# Nanobody swaps against a DNA-binding protein from Alphaproteobacteria

Target, an alphaproteobacterial DNA-binding protein (possibly one domain of it): MDIRDIFAQNIRRVRRQRGVSQEELASLANIDRTYVSALERSVYSASLDVVASIAKALDVEPHELLLKSRRN

Starting nanobody, numbered sequentially along the chain: QVQLQESGGGLVQPGGSLRLSCTASESISSFLSMGWYRQISGKERELVARIWRGGTYTDYSDSVKGRFTITRDNTKNTVYLQMNSLKRGDTAVYYCNARRIVSGSVEDIWGQGTQVTVSS

The predicted pose of the binder on its target:
Amino acid sequence: MDIRDIFAQNIRRVRRQRGVSQEELASLANIDRTYVSALERSVYSASLDVVASIAKALDVEPHELLLKSRRN
Amino acid sequence: QVQLQESGGGLVQPGGSLRLSCTASESISSFLSMGWYRQISGKERELVARIWRGGTYTDYSDSVKGRFTITRDNTKNTVYLQMNSLKRGDTAVYYCNARRIVSGSVEDIWGQGTQVTVSS
């Protein structure tokens, strides 16, 4: 599985668990909503700073957003 | 402006319990999260517990896991922190926090704080 797919899946999962919309995540992470949408569709490769900003916004460690799910 | 009112602090012996309450001046169902931070004398404010809008998802600092429980009651616009098995190291000013998005910007709202002192 591509790292962009892993990141996209983890953002979506963690965000939904917390009841956070894509627009709200964008505001929390100080990035554009369209960029959040693109990341969740695996369109772009996020910089390390963007990974860190999203992790901080969702109160997880950056590595948690990059770990492959136990299920395939 | 949204205001947060904390209550329930005080003096307690080690091993004792306290329940903190935080009541908001308007509905809490729309906040992204509410929670408790504490400031131990001489240290920076640190997260204790947080409850997210999406249901029952909660965060706890490692130092309080298993001893503290955060809950919320939307009908009373109140968040509670049940603190059990209190230790001397839990002595701090405890602040309620609420977070929301207003016009695309993050807003953090803080209470005035309530002192918790664990002493024999």
């Amino acid at each position: 599985m591509d790292i962009r797919d892993i990141f996209a899946q983890n953002i979506r999962r963690v965000r939904r668990q917390r009841g956070v919309s894509q627009e709200e995540l964008a505001s929390l992470a100080n990035i554009d909503r369209t960029y959040v949408s693109a990341l969740e569709r695996s369109v772009y490769s996020a910089s390390l700073d963007v990974v860190a900003s999203i992790a901080k916004a969702l109160d997880v460690e950056p590595h948690e957003l990059l770990l492959k799910s136990r299920r395939n | 402006q949204v205001q947060l009112q904390e209550s329930g602090g005080g003096l307690v012996q080690p091993g004792g319990s306290l329940r903190l309450s935080c009541t908001a001046s308007e509905s809490i169902s729309s906040f992204l999260s509410m929670g408790w931070y504490r400031q131990i004398s001489g240290k920076e404010r640190e997260l204790v517990a947080r409850i997210w809008r999406g249901g029952t998802y909660t965060d706890y600092s490692d130092s309080v896991k298993g001893r503290f429980t955060i809950t919320r009651d939307n009908t009373k616009n109140t968040v509670y922190l049940q603190m059990n098995s209190l230790k001397r190291g839990d002595t701090a000013v405890y602040y309620c926090n609420a977070r929301r998005i207003v016009s695309g910007s993050v807003e953090d709202i803080w209470g005035q704080g309530t002192q918790v002192t664990v002493s024999s």

All structures and effects here are computed predictions, and none was confirmed by experiment.

1. L32V/R50K raised predicted affinity over the starting design and became the current lead. In CDR1, the shorter Val32 still lay against target Glu24 but no longer reached Leu28. In CDR2, Lys50 kept the salt bridge that arginine had made with target Asp59, and the nanobody's Trp52 gained contact with that aspartate. Neither swap could be credited alone.

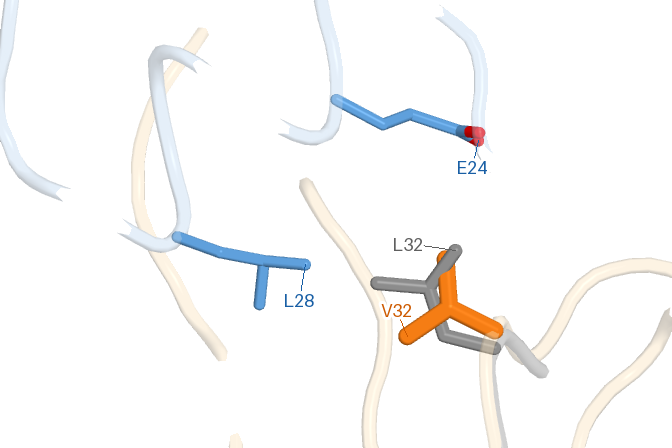
L32V beside target Glu24 and Leu28, with the old side chain in gray, the new one in orange and target residues in blue. The close-ups each come from a single predicted structure, whose polar contacts are dashed; the text counts only contacts that most of the models share.

2. With V32I/G104F, predicted affinity fell. Ile32 reached target Leu28 as well as Glu24. In CDR3, Phe104 rested on target Glu23, but the backbone hydrogen bond from Gly104 to target Ser27 was gone, a loss that may have outweighed the added packing.

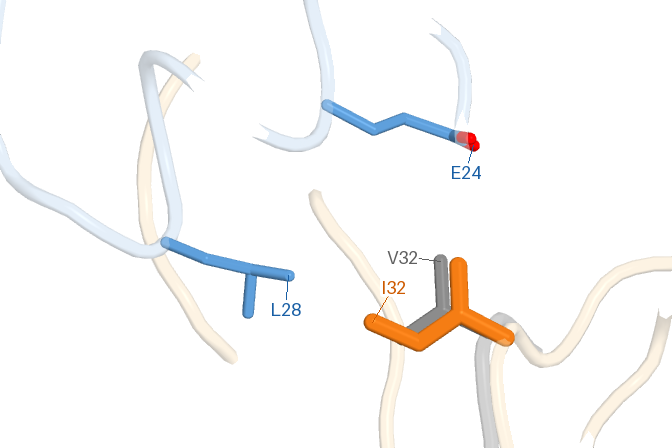
V32I with target Glu24 and Leu28.

3. R53S/G104N was far inferior by the score, and no reliable complex was predicted. Arg53 in CDR2 had formed a salt bridge with target Glu24 and a hydrogen bond to the Gly19 backbone. Serine has neither that charge nor that reach, though replacing the flexible Gly104 may also have mattered.

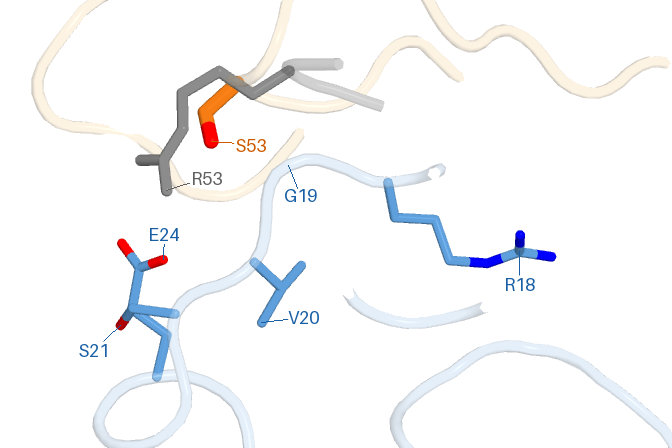
R53S with target Arg18, Gly19, Val20, Ser21 and Glu24.

4. Predicted affinity was lower for K50Y/G54Q/Y57M, all in CDR2. Tyr50 offered target Asp59 a hydrogen bond in place of a salt bridge, and Trp52 lost contact with that residue. Gln54 kept the backbone bond to target Arg18 and added contact with Gly19. Met57 only grazed target Gln17 and Arg18, without tyrosine's hydrogen bond to Arg18. The weakened polar contacts were a possible cause.

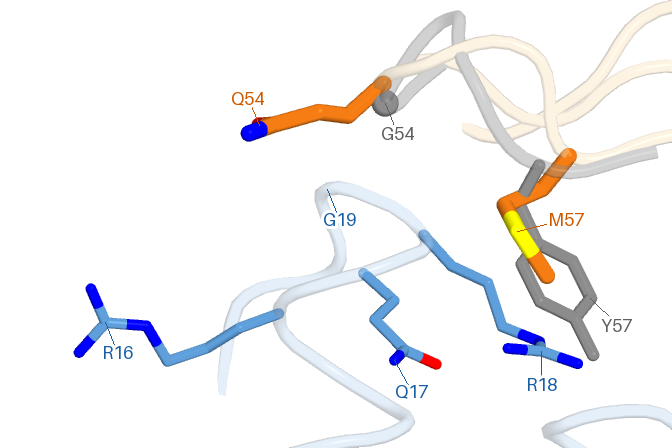
G54Q and Y57M with target Arg16, Gln17, Arg18 and Gly19.

5. V32K/I101L cut predicted affinity sharply and left the binding mode uncertain. Val32 had touched target Glu24, while Ile101 in CDR3 had covered Glu24, Ser27 and Leu28 on the same helix. Lysine's length and charge, or leucine's different branching, may have fitted this patch poorly.

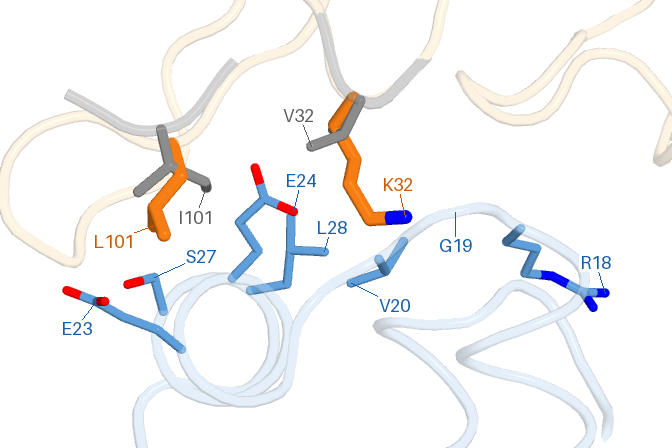
I101L and V32K, laid onto the earlier design's pose, with target residues including Glu24, Ser27 and Leu28.

6. For R53Q/I101T, predicted affinity dropped steeply, with no dependable pose. Glutamine can donate hydrogen bonds but cannot replace the salt bridge from Arg53 to target Glu24. Threonine put a hydroxyl where Ile101 had offered only hydrocarbon to the target helix. Either could have been responsible.

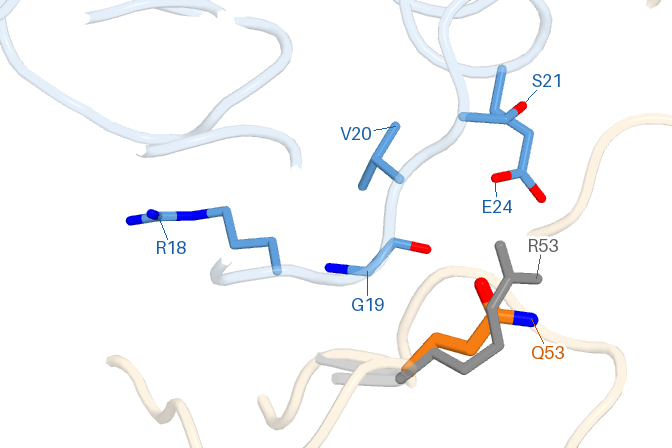
R53Q with target Arg18, Gly19, Val20, Ser21 and Glu24.

7. K50R/W52Y was much inferior by the score and could not be placed reliably on the target. Trp52 had spanned target Arg18, Val20, Leu58 and Asp59. Since Arg50 had already paired with target Asp59 in the starting design, the likelier cause was tyrosine's smaller ring covering this partly hydrophobic surface less well.

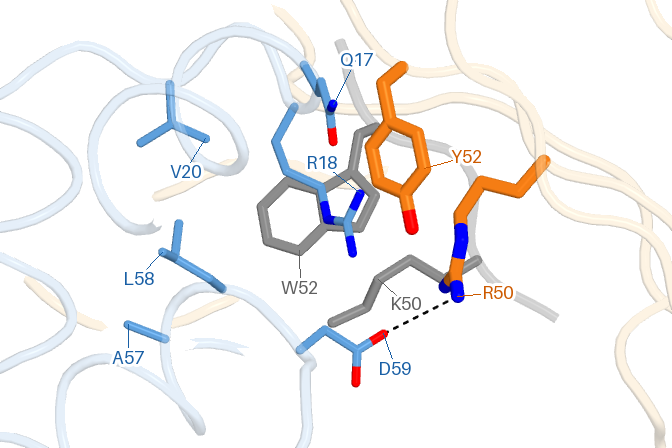
W52Y and K50R with target residues including Arg18, Val20, Leu58 and Asp59.

8. I101Y alone made predicted affinity much lower, and the model found no convincing complex. Ile101 had fitted against target Glu24, Ser27 and Leu28. In this background, the nanobody apparently could not accommodate a bulky ring there.

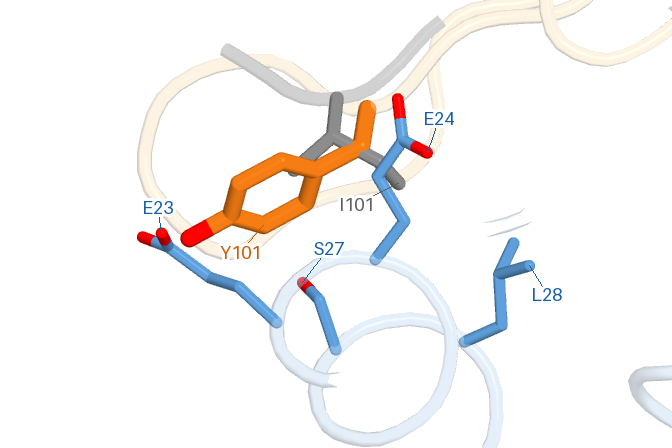
I101Y with target Glu23, Glu24, Ser27 and Leu28.

9. G54A/Y57M/T58I increased predicted affinity and became the current lead. Ala54 kept the backbone bond to target Arg18 and added packing against it, while Arg53 gained its own backbone bond to that residue. Met57 gave up tyrosine's hydrogen bond but lay against target Gln17 and Arg18. Nanobody position 58 made no lasting contact before or after, and Val32 lost touch with target Glu24. A closer CDR2 fit around Arg18 may explain the combined gain.

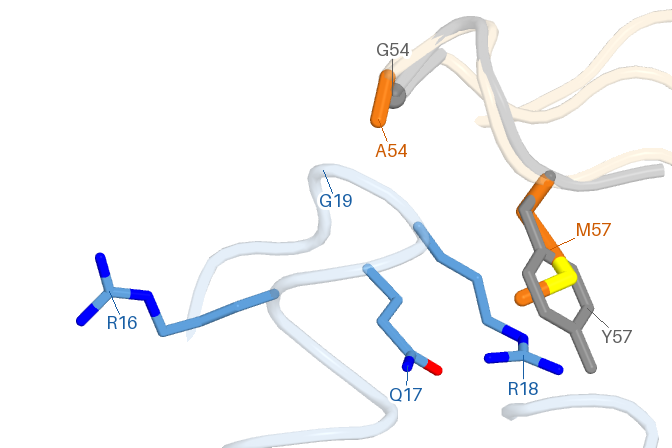
G54A and Y57M with target Arg16, Gln17, Arg18 and Gly19.

10. Predicted affinity fell a long way with K50H/G104F, which had no trustworthy pose. Histidine is shorter than lysine and mostly neutral, a poor substitute in the salt bridge to target Asp59. Phe104 had earlier accompanied loss of the backbone bond to target Ser27, so both swaps were suspect.

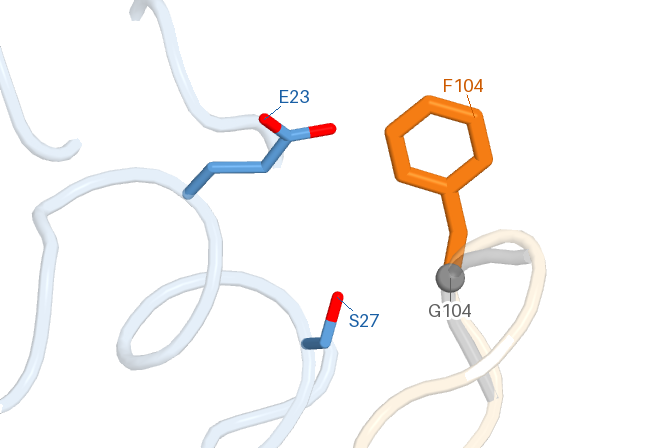
G104F with target Glu23 and Ser27.

11. D59R left predicted affinity about unchanged and was not kept. The nanobody's Asp59 in CDR2 had sat near the like-charged target Asp59, and arginine turned this into a salt bridge. Lys50 and Trp52 also gained contacts with the target aspartate, and Val32 regained Glu24. These favorable-looking contacts did not explain the flat result.

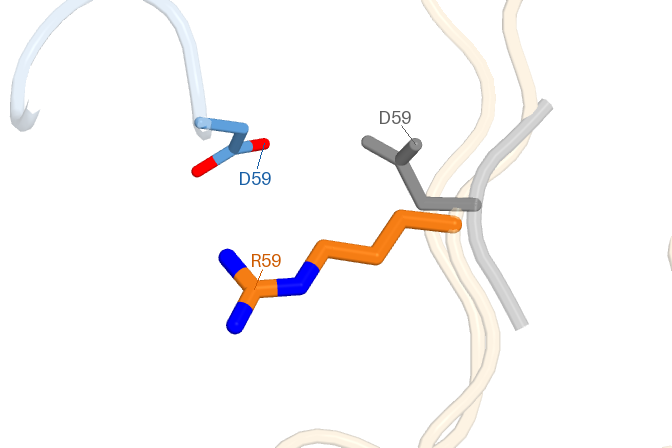
Nanobody D59R with target Asp59.

12. I101V was superior by the score and became the current lead. Valine touched the same target residues as isoleucine: Glu24, Ser27 and Leu28. The contacts gave no clear reason for the gain, though a branched side chain one carbon smaller may have sat more easily against the helix.

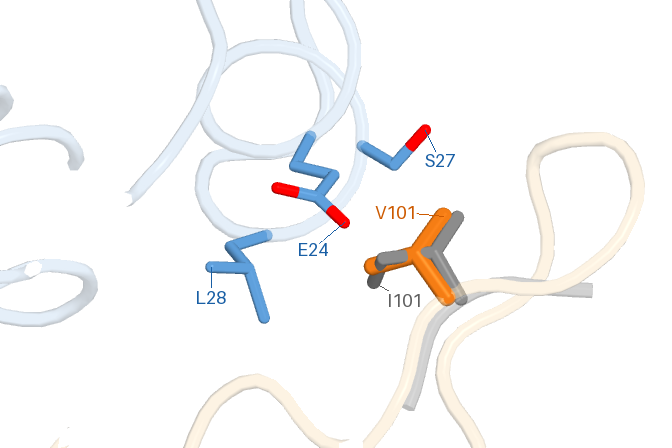
I101V with target Glu24, Ser27 and Leu28.

13. Predicted affinity rose with V32L/M57V, which took over as the current lead. The restored Leu32 reached target Leu28 as well as Glu24, whereas Val57 lost methionine's contacts with Gln17 and Arg18. Nanobody Trp52 now touched target Leu28 and hydrogen-bonded to Asp59, and Thr56 bonded to the target Gln17 backbone. Arg99 and Val101 drew away from Leu28, and the two Asp59 residues separated. The benefit may have come from this wider resettling.

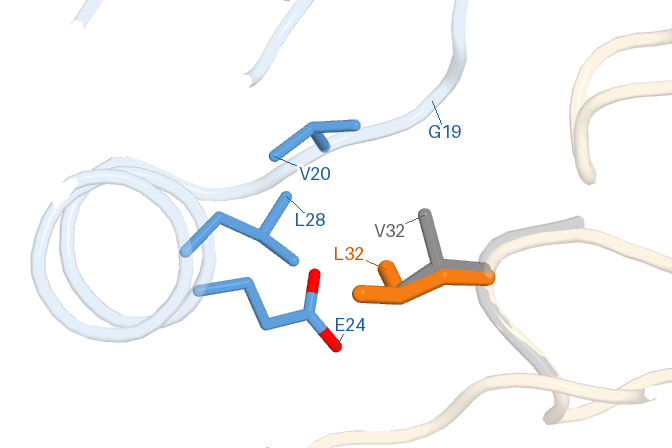
V32L with target Gly19, Val20, Glu24 and Leu28.

14. T56D/R99K decreased predicted affinity greatly. In CDR2, Asp56 only brushed target Gln17, losing threonine's bond to that backbone and its packing on Arg18. Lys99 in CDR3 made fuller contact with target Leu28, and Val57 reached Gln17 and Arg18. However, Trp52 lost Leu28 and its hydrogen bond to target Asp59, Ile58 left that aspartate, and the two Asp59 residues approached again. Losing the Thr56 anchor may have shifted the loop.

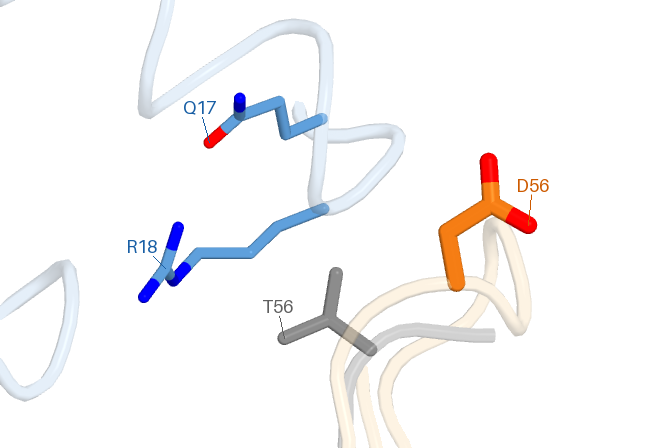
T56D with target Gln17 and Arg18.

15. R53F/T56K/R99K was far inferior by the score, with no settled binding mode. Phenylalanine could not reproduce the polar bonds from Arg53 to target Gly19 and Glu24. Lys56 replaced threonine with a positive charge near target Arg18, a possible repulsion. Arg99 had only skimmed target Leu28, and its swap's share was unclear.

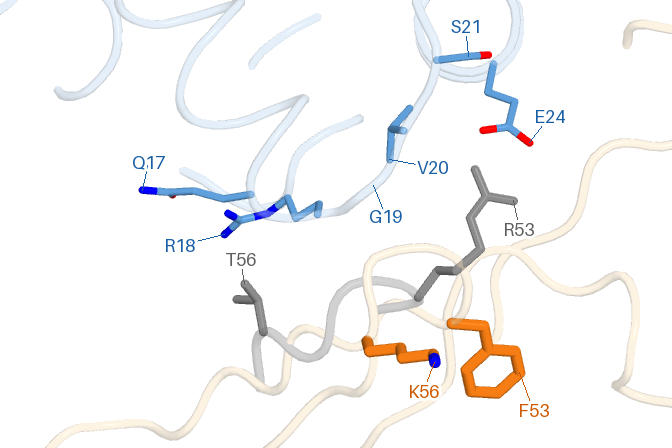
R53F and T56K with target residues including Gln17, Arg18, Gly19 and Glu24.

16. With W52Y/A54G/V102A, predicted affinity was far lower and the pose unresolved. Tyrosine again replaced the broad ring of Trp52, and glycine removed the methyl group that Ala54 had set against target Arg18. Val102 in CDR3 had no stable contact. As earlier leads had tolerated Gly54, losing tryptophan seemed the main cause.

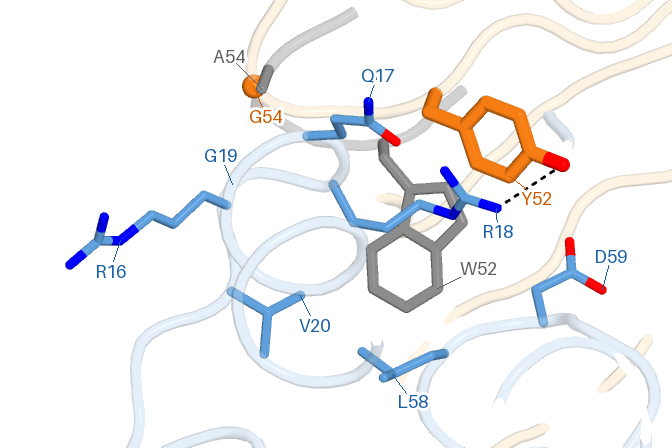
W52Y and A54G with target residues including Arg18, Val20, Leu58 and Asp59.

17. D59R/V101Y made no real difference to predicted affinity and was dropped. Nanobody position 59 had no steady contact either way. Tyr101 kept valine's contacts with target Glu24 and Ser27 and added a hydrogen bond to Glu23. The backbone bond to Ser27 passed from Gly104 to Val106, while at target Asp59, Lys50 gained packing and Tyr60 lost its hydrogen bond. Unlike in mutant 8, tyrosine was tolerated, so its fit seemed to depend on the surrounding sequence.

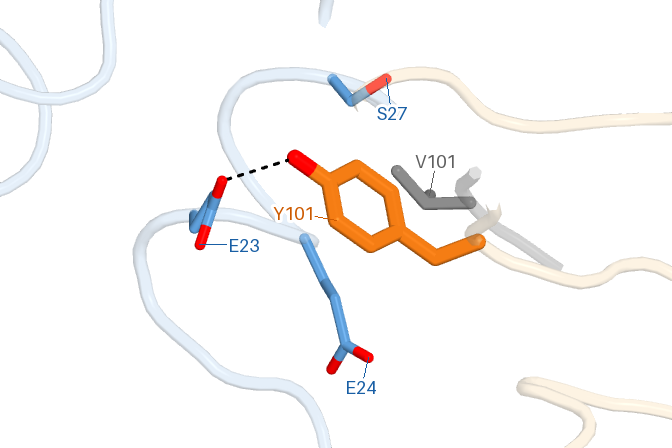
V101Y with target Glu23, Glu24 and Ser27.

18. Predicted affinity held level with S105R, and the current lead stayed. Neither serine nor arginine at this CDR3 position engaged the target consistently, so the added charge probably had no partner.

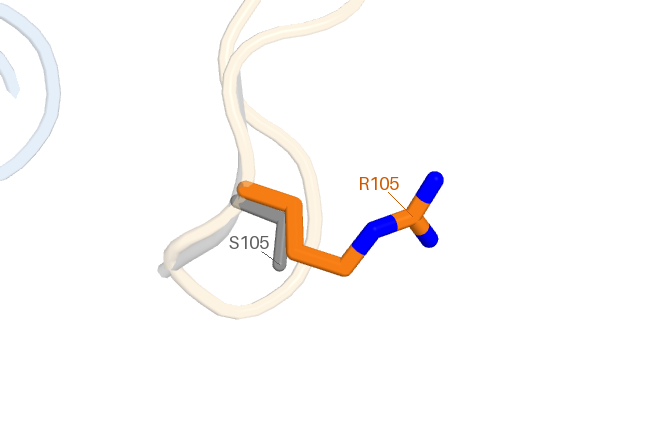
S105R, with no target residue close enough to be drawn.

19. L32I/W52E brought a large fall in predicted affinity and no credible complex. Glutamate replaced the ring that had covered target Val20, Leu28 and Leu58 and put a negative charge near target Asp59. That probably mattered more than Ile32, which in mutant 2 had reached target Glu24 and Leu28 as leucine did.

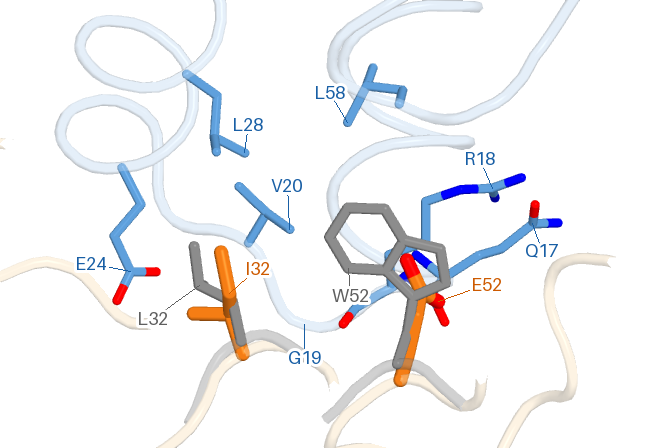
W52E and L32I, laid onto the earlier design's pose, with target residues including Val20, Glu24, Leu28 and Leu58.

Mutant 13 was the best design overall, with a confidently modelled interface and much higher predicted affinity than the start. It carried R50K/G54A/Y57V/T58I/I101V, with position 32 back at leucine.

Final sequence: QVQLQESGGGLVQPGGSLRLSCTASESISSFLSMGWYRQISGKERELVAKIWRAGTVIDYSDSVKGRFTITRDNTKNTVYLQMNSLKRGDTAVYYCNARRVVSGSVEDIWGQGTQVTVSS

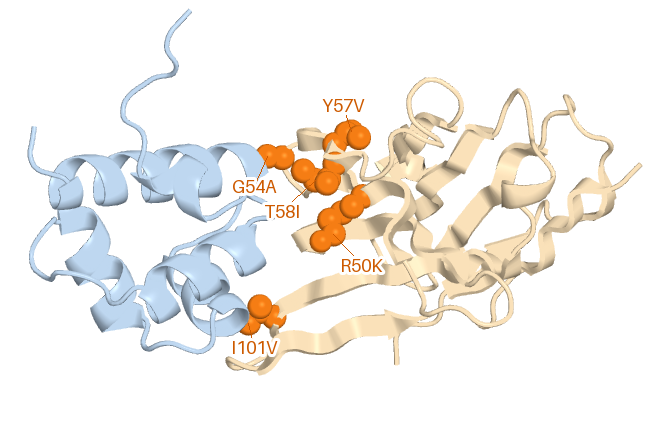
The final complex, with the target in pale blue, the nanobody in pale orange and side chains that differ from the start as orange spheres.

The predictions favored an interface carried mainly by CDR2. Trp52 supplied a large aromatic surface over target Arg18, Val20, Leu28 and Leu58, and Arg53 a long positive side chain for target Glu24 and the Gly19 backbone. Small Ala54 and Thr56 fitted against target Arg18 and bonded to the backbone at the end of that helix. Target Asp59 paired with positive Lys50, supported by Ile58 and framework Tyr60. On the target helix bearing Glu24, Ser27 and Leu28, the preferred partners were aliphatic Leu32, compact Val101 and Val106, with Gly104 making a backbone bond.

The predictions argued against replacing nanobody Trp52, Arg53 or Gly104, removing the charge at 50, or adding one at 32 or 56, although all of these were tested only alongside other swaps. Tyrosine at 101 was at best neutral, and arginine at 59 or 105 brought no predicted gain.